Review of a nanobody designed against FlgN

The nanobody came to cover a helical surface of the flagellar biosynthesis protein FlgN from Neptuniibacter, where leucines and a phenylalanine lie among polar and charged side chains. Every structure here, like every gain, loss or tie in binding, was computed rather than measured.

Target sequence: MTEQQLTELNTLLEQGILLLESLNSIYDKELEALSSKDLDRLSDTTQEKMALLNRFHDFTLERVELLKSFGYNTEIGDYGLPDAVEENPSQRVTAEHYVVIKQHLKELQQKNKRNEQAIHRSQQNVTQLLAIVRGHKKQDQLYNKAGSSGLYKAQNRIGKA

Starting nanobody: QVQLVESGGGLVQAGGSLRLSCAASGFTGRVWRMEWYRQAPGKEREGVARISSSGHGTRYADSVKGRFTISRDNAKNTVYLQMNSLKPEDTAVYYCNVEELRRGGTPDNYWGQGTQVTVSA

Predicted complex (target, then binder):
Amino acid sequence: MTEQQLTELNTLLEQGILLLESLNSIYDKELEALSSKDLDRLSDTTQEKMALLNRFHDFTLERVELLKSFGYNTEIGDYGLPDAVEENPSQRVTAEHYVVIKQHLKELQQKNKRNEQAIHRSQQNVTQLLAIVRGHKKQDQLYNKAGSSGLYKAQNRIGKA
Amino acid sequence: QVQLVESGGGLVQAGGSLRLSCAASGFTGRVWRMEWYRQAPGKEREGVARISSSGHGTRYADSVKGRFTISRDNAKNTVYLQMNSLKPEDTAVYYCNVEELRRGGTPDNYWGQGTQVTVSA
């Protein structure tokens, strides 16, 4: 891979890192909205999260297209240099960017699980309270999990990191 | 403050060519994707072409594929639309759109004032 090709790749990877930083922040805002039970904040946060996930998906496709234009075949979510290690300062920068990307993806997976657990706990608390007040079975659920479905799309790509 | 200045519009005969440019300035964050849109009288604004920050990811509306080419010069923060084989149905006001992403934020979109393209039969 030439110095020019590595420079172009590093520029794209830096933009992916910005998106991942924003995604990590939005997942924290989602937890805050869930904890406060503020439905307007949760709706706004969900819309922002879906926009960021869509843009991150575009980034994953751009990375594959860029590497293909350089003559390298790669898979979405396969974050690493395609060849055996050759000592090069630009390759070190690229390798460092991939480490940061994989770290952010791991953090996102943990935050997604955390937020799903918060949703599940809120559903159990509401269902249990309603069962006490109305005598309904604990298995009655009042909440769907639509808020977590967007991460499954990006998570197919995150899981390979 | 972000400013977008489109230029290169005008009157051209069918089959002719025009090159639009949009110079962007005033960013505090990272300029991400750049796009061209158009709006004909009485119609909704539609996407024409999109280019990624690297310049390698391009997408086009089906109606312009093979005739229009989007490119960018990142040193000048300028996006271009080369329009060849123009047809009367390409008559519209053409707008550039620039997306800016700040650390920890959501994307912001900025629009130019537009430049008129008129294609005579």

Residues are numbered sequentially along each chain, without an antibody scheme. The starting nanobody had no reliable placement on the target. Each design was made from, and compared with, the best so far, called the parent.

The replacement E99R, in CDR3, was predicted to weaken binding. It reversed a charge, but neither version docked convincingly, so contacts could not explain the loss.

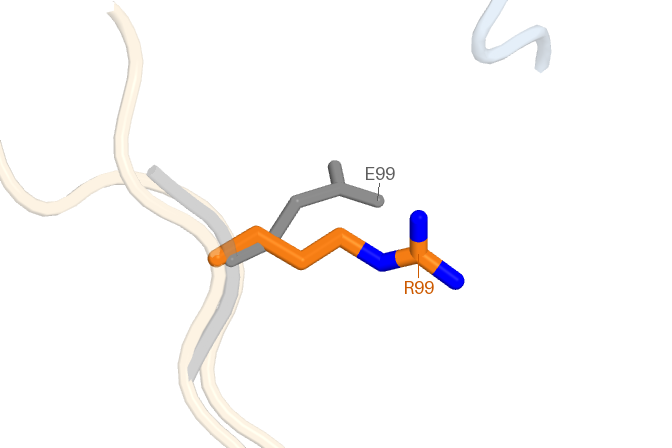
E99R, with the old binder laid onto the new pose, has the old side chain in gray and the new in orange, while target residues, blue in close-ups, are too distant to appear. These views use one predicted model apiece and draw its polar contacts as dashes; some don't hold up in repeat predictions, and the text doesn't count them.

S54T, in CDR2: a better predicted binder, and the new parent. The nanobody now took a definite pose, with its T54 against target L12 and L66. Threonine keeps the hydroxyl of serine and adds a methyl group, which plausibly suited these leucines.

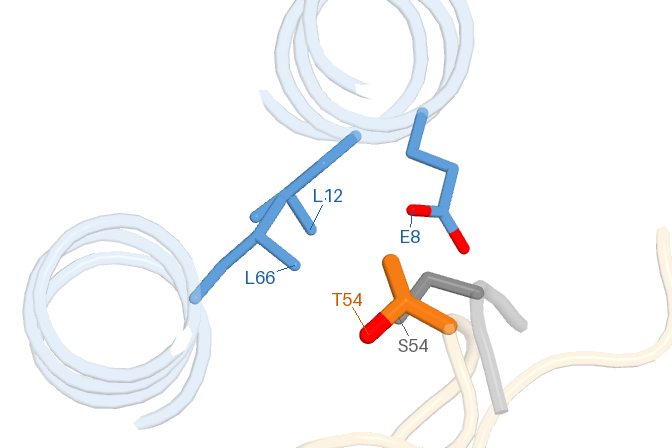
S54T with target E8, L12 and L66.

Given P107I in CDR3, the nanobody was expected to bind far worse. The proline had rested on target L52 and R55, and with isoleucine the pose became uncertain. The loop in this parent may have depended on the rigidity of proline.

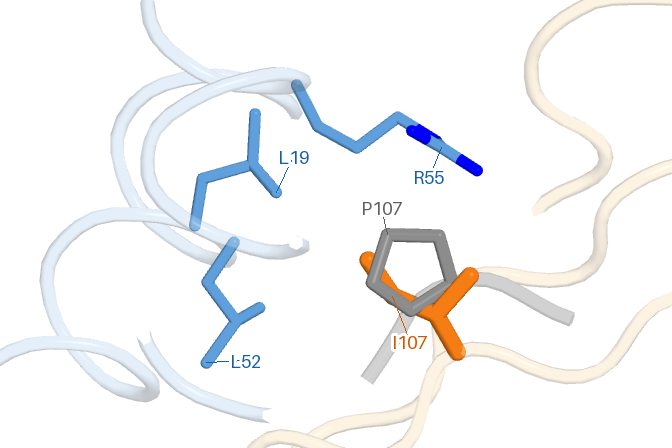
P107I with target L19, L52 and R55.

The estimate for S53P, in CDR2, was that binding stayed about the same, so the parent was retained. The serine's hydrogen bond to target Q15 gave way to proline packing on target E62. New contacts elsewhere, including binder W32 against target L12 and a hydrogen bond from binder T54 to target E62, may have compensated.

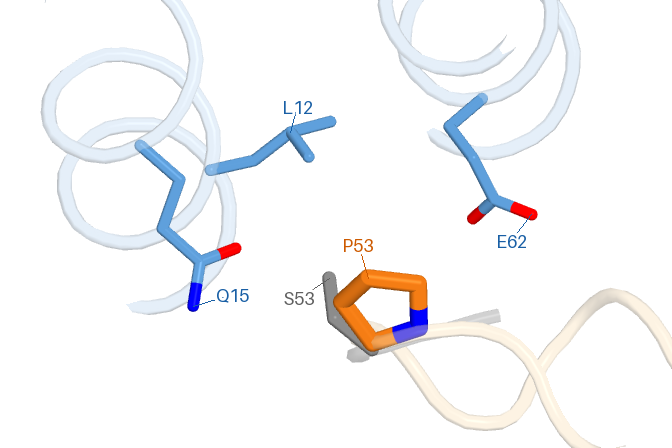
S53P with target L12, Q15 and E62.

P107I with D108Y, both in CDR3: a far worse binder by prediction. Binder D108 had made no lasting contact, and an aromatic ring there did not rescue the isoleucine. The pose that had set binder P107 on target L52 and R55 was again lost.

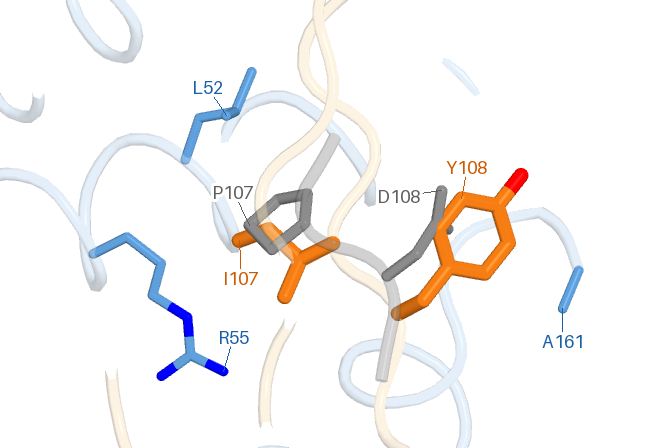
P107I and D108Y with target L52, R55 and A161.

With S53Y in CDR2 and L101Y in CDR3, the nanobody was expected to bind far worse. Binder S53 had hydrogen-bonded to target Q15, and binder L101 had lain against target L19. No dependable pose remained, perhaps because one or both tyrosines were too bulky.

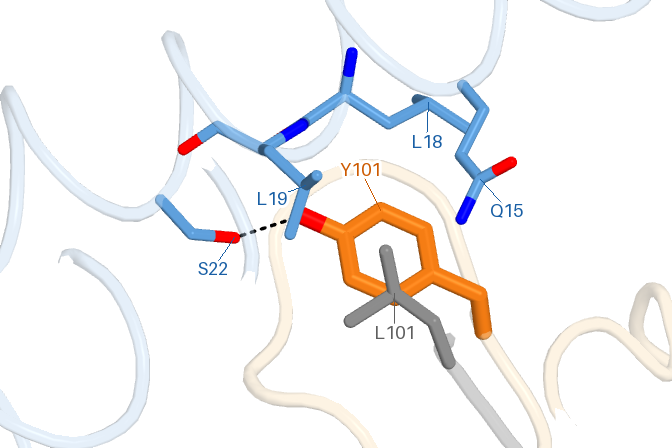
L101Y with target Q15, L18, L19 and S22.

S52N in CDR2 and G104A in CDR3 were together predicted to weaken binding. The serine had packed against target E62 and the glycine had grazed target S22, but the new design could not be placed reliably. Either the larger amide or reduced backbone freedom might have been responsible.

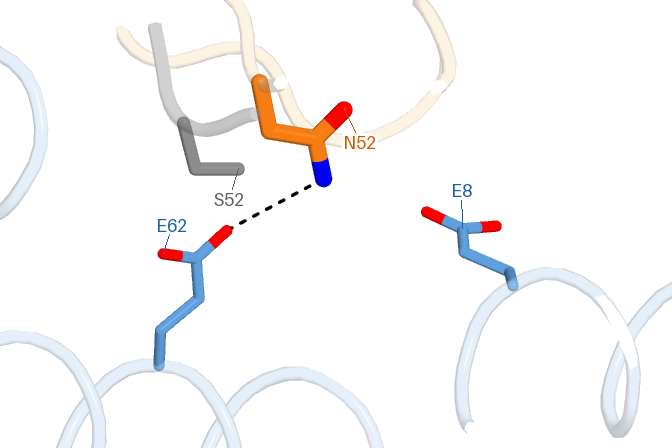
S52N with target E8 and E62.

R30S, S52L and G105A, one in each CDR: a better predicted binder, and all were carried forward. Binder R30 had only brushed target T11 and Q15, whereas serine hydrogen-bonded to that glutamine. The new leucine reached target D58 as well as E62, and binder A105 kept the glycine's backbone hydrogen bond to target S22. Binder T54 also gained hydrogen bonds to target E62. No single replacement could be credited.

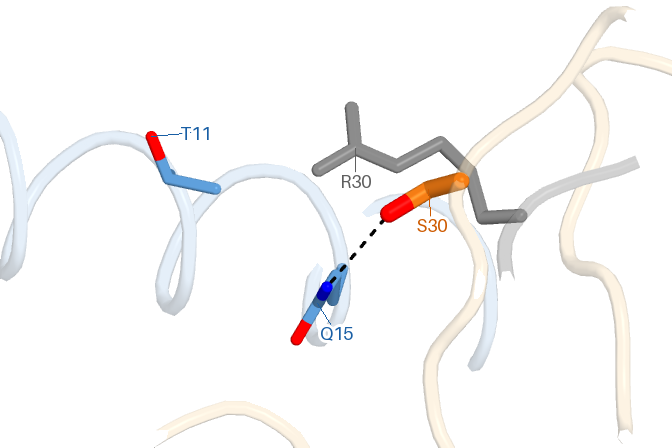
R30S with target T11 and Q15.

Given S53E and T54S in CDR2, the nanobody was expected to bind far worse. Binder S53 had hydrogen-bonded to target Q15, both positions had bonded to target E62, and binder T54 had also covered target L12 and L66. The pose became unreliable, possibly because a carboxylate was introduced near target E62, the threonine methyl was removed, or both.

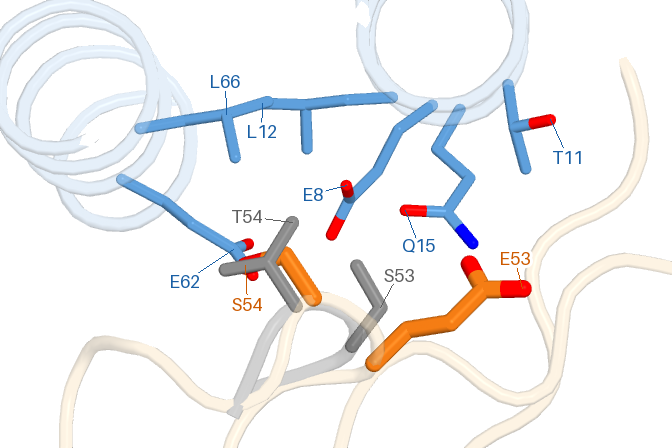
T54S and S53E, with the variant laid onto the earlier design's pose, beside target E8, T11, L12, Q15, E62 and L66.

P107I, tried on the current parent, was predicted to weaken binding. Proline had touched target L52, and isoleucine reached target R55 as well. However, binder W32, E99 and R103 lost their packing on target D58, R55 and E21, respectively, which may have outweighed the local gain.

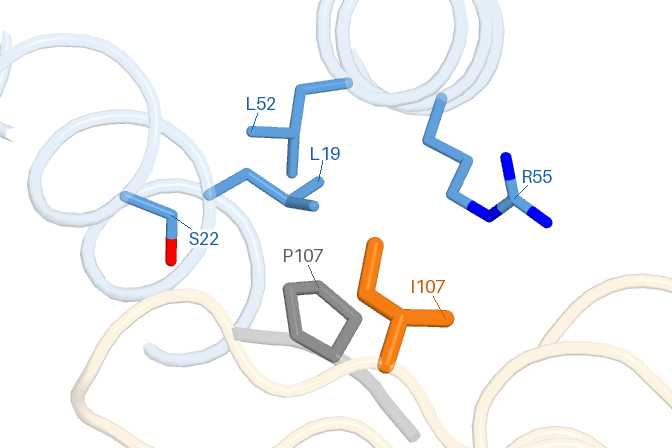
P107I with target L19, S22, L52 and R55.

L52E, S53N and G55D, all in CDR2: a far worse modelled binder. Where leucine had packed on target D58 and E62, glutamate formed a salt bridge with target R55 but sat close to the like charge of target E62. Binder N53 lost the serine's hydrogen bonds and merely skimmed target Q15, while binder D55 lost the glycine's faint touch on target E62. CDR1 contacts suffered too. Charge repulsion was a plausible contributor, though it was not isolated.

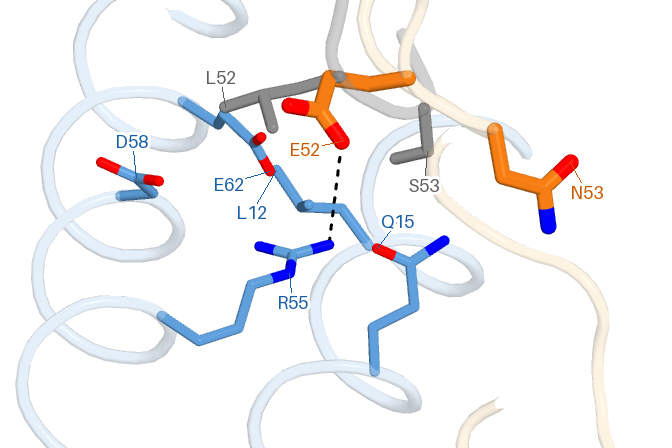
L52E and S53N with target L12, Q15, R55, D58 and E62.

With L52S, which restored the original CDR2 serine, the nanobody was expected to bind better, and this became the parent. Serine still packed on target E62 but no longer reached D58, and hydrogen bonds from binder S53 and T54 to target E62 were lost, so the contacts did not explain the gain. The result suggested that the earlier improvement had come from R30S, G105A or both, despite the leucine.

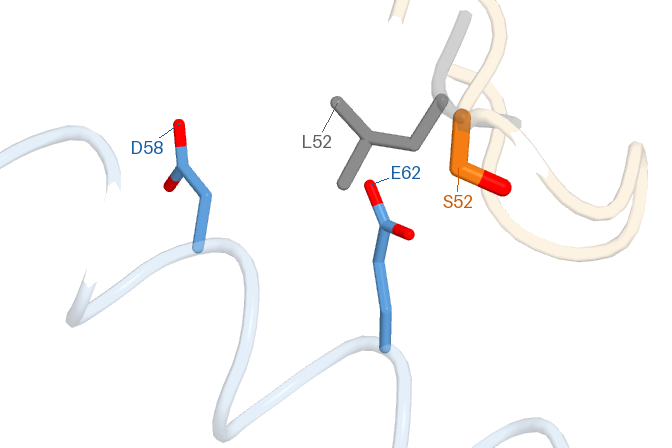
L52S with target D58 and E62.

S30D, in CDR1, was predicted to weaken binding greatly. Aspartate still touched target Q15 but lost the serine's hydrogen bond, and the backbone of binder V31 lost its bond to the same glutamine. A serine hydroxyl can donate a hydrogen bond and a charged aspartate side chain cannot, which may have mattered here.

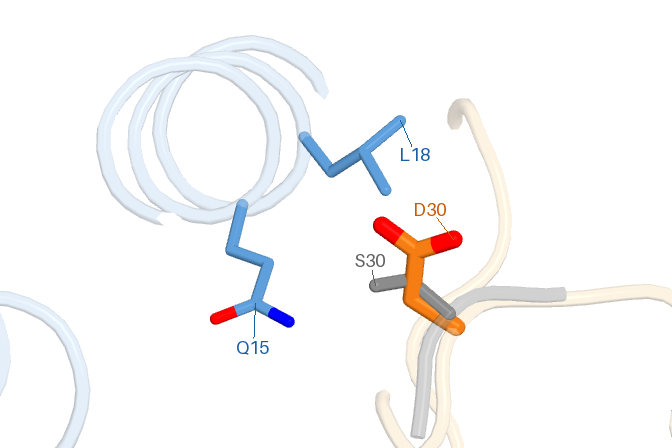
S30D with target Q15 and L18.

P107D, in CDR3: a worse predicted binder. Proline had lain on target L52 and R55, whereas aspartate found no stable partner, not even that arginine. A short, charged side chain was probably a poor match for the leucine.

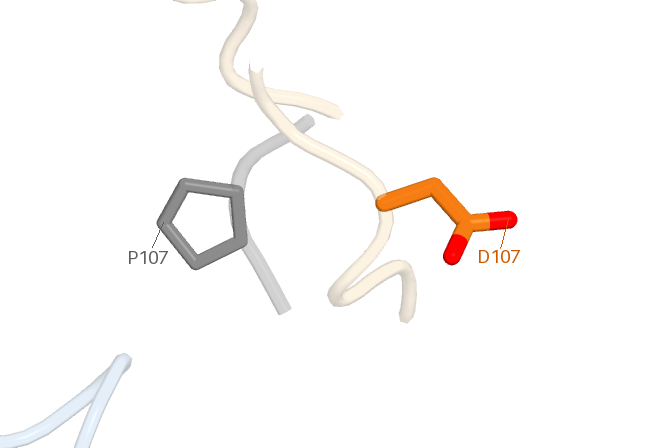
P107D, with the old binder laid onto the new pose and no target residue close enough to draw.

Given V31S, S53V and P107N, one in each CDR, the nanobody was expected to bind far worse. The backbone of binder V31 had bonded to target Q15, binder S53 to target Q15 and E62, and the proline had covered target L52 and R55. With no trustworthy pose left, the loss could not be apportioned.

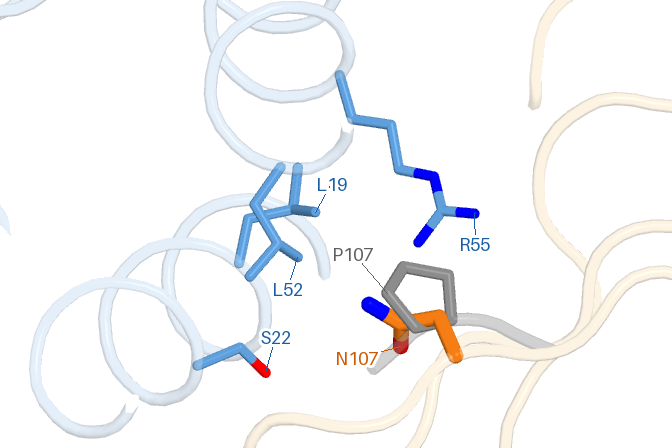
P107N with target L19, S22, L52 and R55.

P107I, tried on the current parent, was predicted to strengthen binding and was kept. Like proline, isoleucine packed on target L52 and R55. Binder W32 gained contact with target L12, and binder R33 and S52 gained hydrogen bonds to target N54 and E62, respectively, although other contacts lapsed, including binder T54 on target L66. This parent differed from the last one given P107I only by serine for leucine at binder position 52, suggesting that CDR2 influenced what CDR3 could accept.

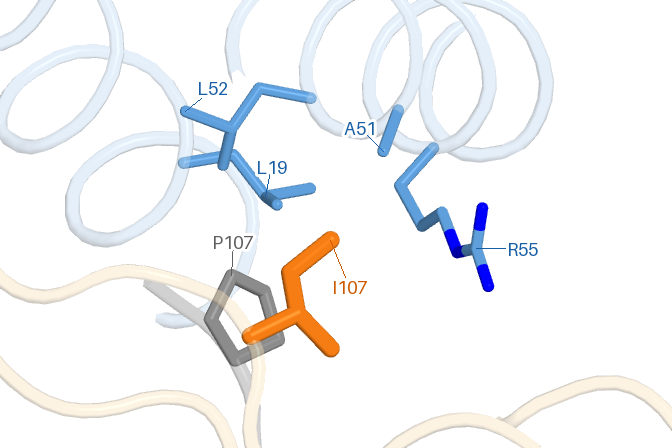
P107I with target L19, A51, L52 and R55.

R103A with T106P, both in CDR3: a better predicted binder, also kept. Alanine stayed against target E21 but gave up the arginine's salt bridge to it and its packing on target L18. Proline touched target E48, as threonine had. Binder G104 gained a backbone hydrogen bond to target S22 and binder I107 reached target A51, while binder R33 lost its bond to target N54. The pair may have seated the loop better, but neither replacement was tested alone.

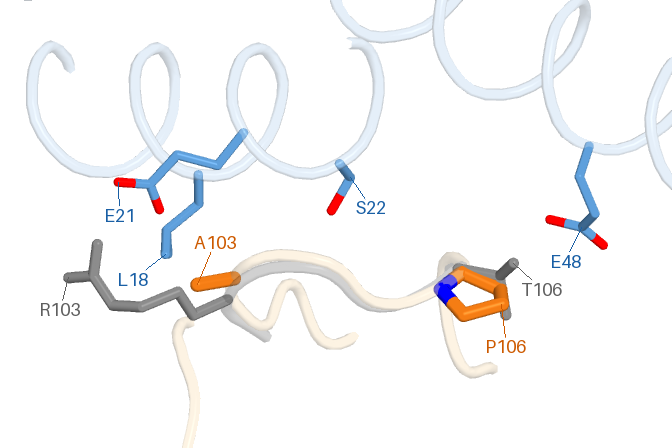
R103A and T106P with target L18, E21, S22 and E48.

That design was the best overall, with a confidently modelled interface and far better predicted binding than the start. It carried R30S, S54T, R103A, G105A, T106P and P107I.

Final nanobody: QVQLVESGGGLVQAGGSLRLSCAASGFTGSVWRMEWYRQAPGKEREGVARISSTGHGTRYADSVKGRFTISRDNAKNTVYLQMNSLKPEDTAVYYCNVEELRAGAPIDNYWGQGTQVTVSA

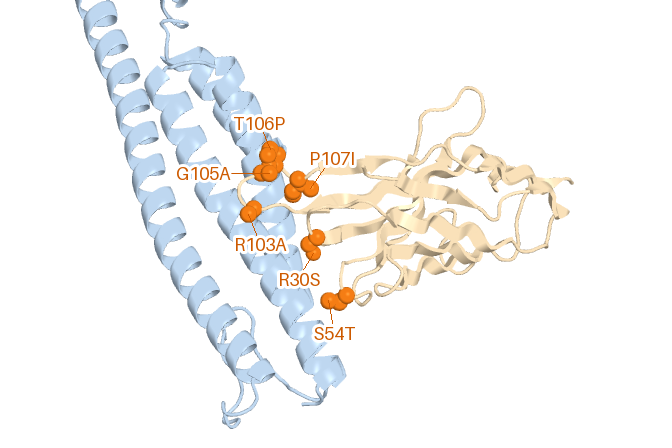
The whole final complex, with the target pale blue, the binder pale orange and side chains that differ from the start as orange spheres.

The predictions favored small hydroxyl side chains around target Q15 and E62. Binder S30, S53 and the V31 backbone bonded to the glutamine, although proline was tolerated at 53. Binder S52 and T54 bonded to the glutamate, with the threonine also covering target L12 and L66. Binder W32 and L101 supplied hydrophobic packing around target L19, while binder R33 and E99 formed salt bridges with target D58 and R55, respectively. Binder W32 and R33 were never varied, so their importance was inferred from contacts alone.

In CDR3, the predictions favored a run of alanine, glycine and proline at binder positions 103 to 106, presenting backbone to target S22, followed by a nonpolar residue at 107 against target L52. Isoleucine helped there in only one parent, so a rejected replacement could merit retesting after other loops changed. The predictions went against aspartate at binder positions 30 and 107, arginine at 99, and the combinations that added acidic residues to CDR2 or tyrosines at 53 and 101.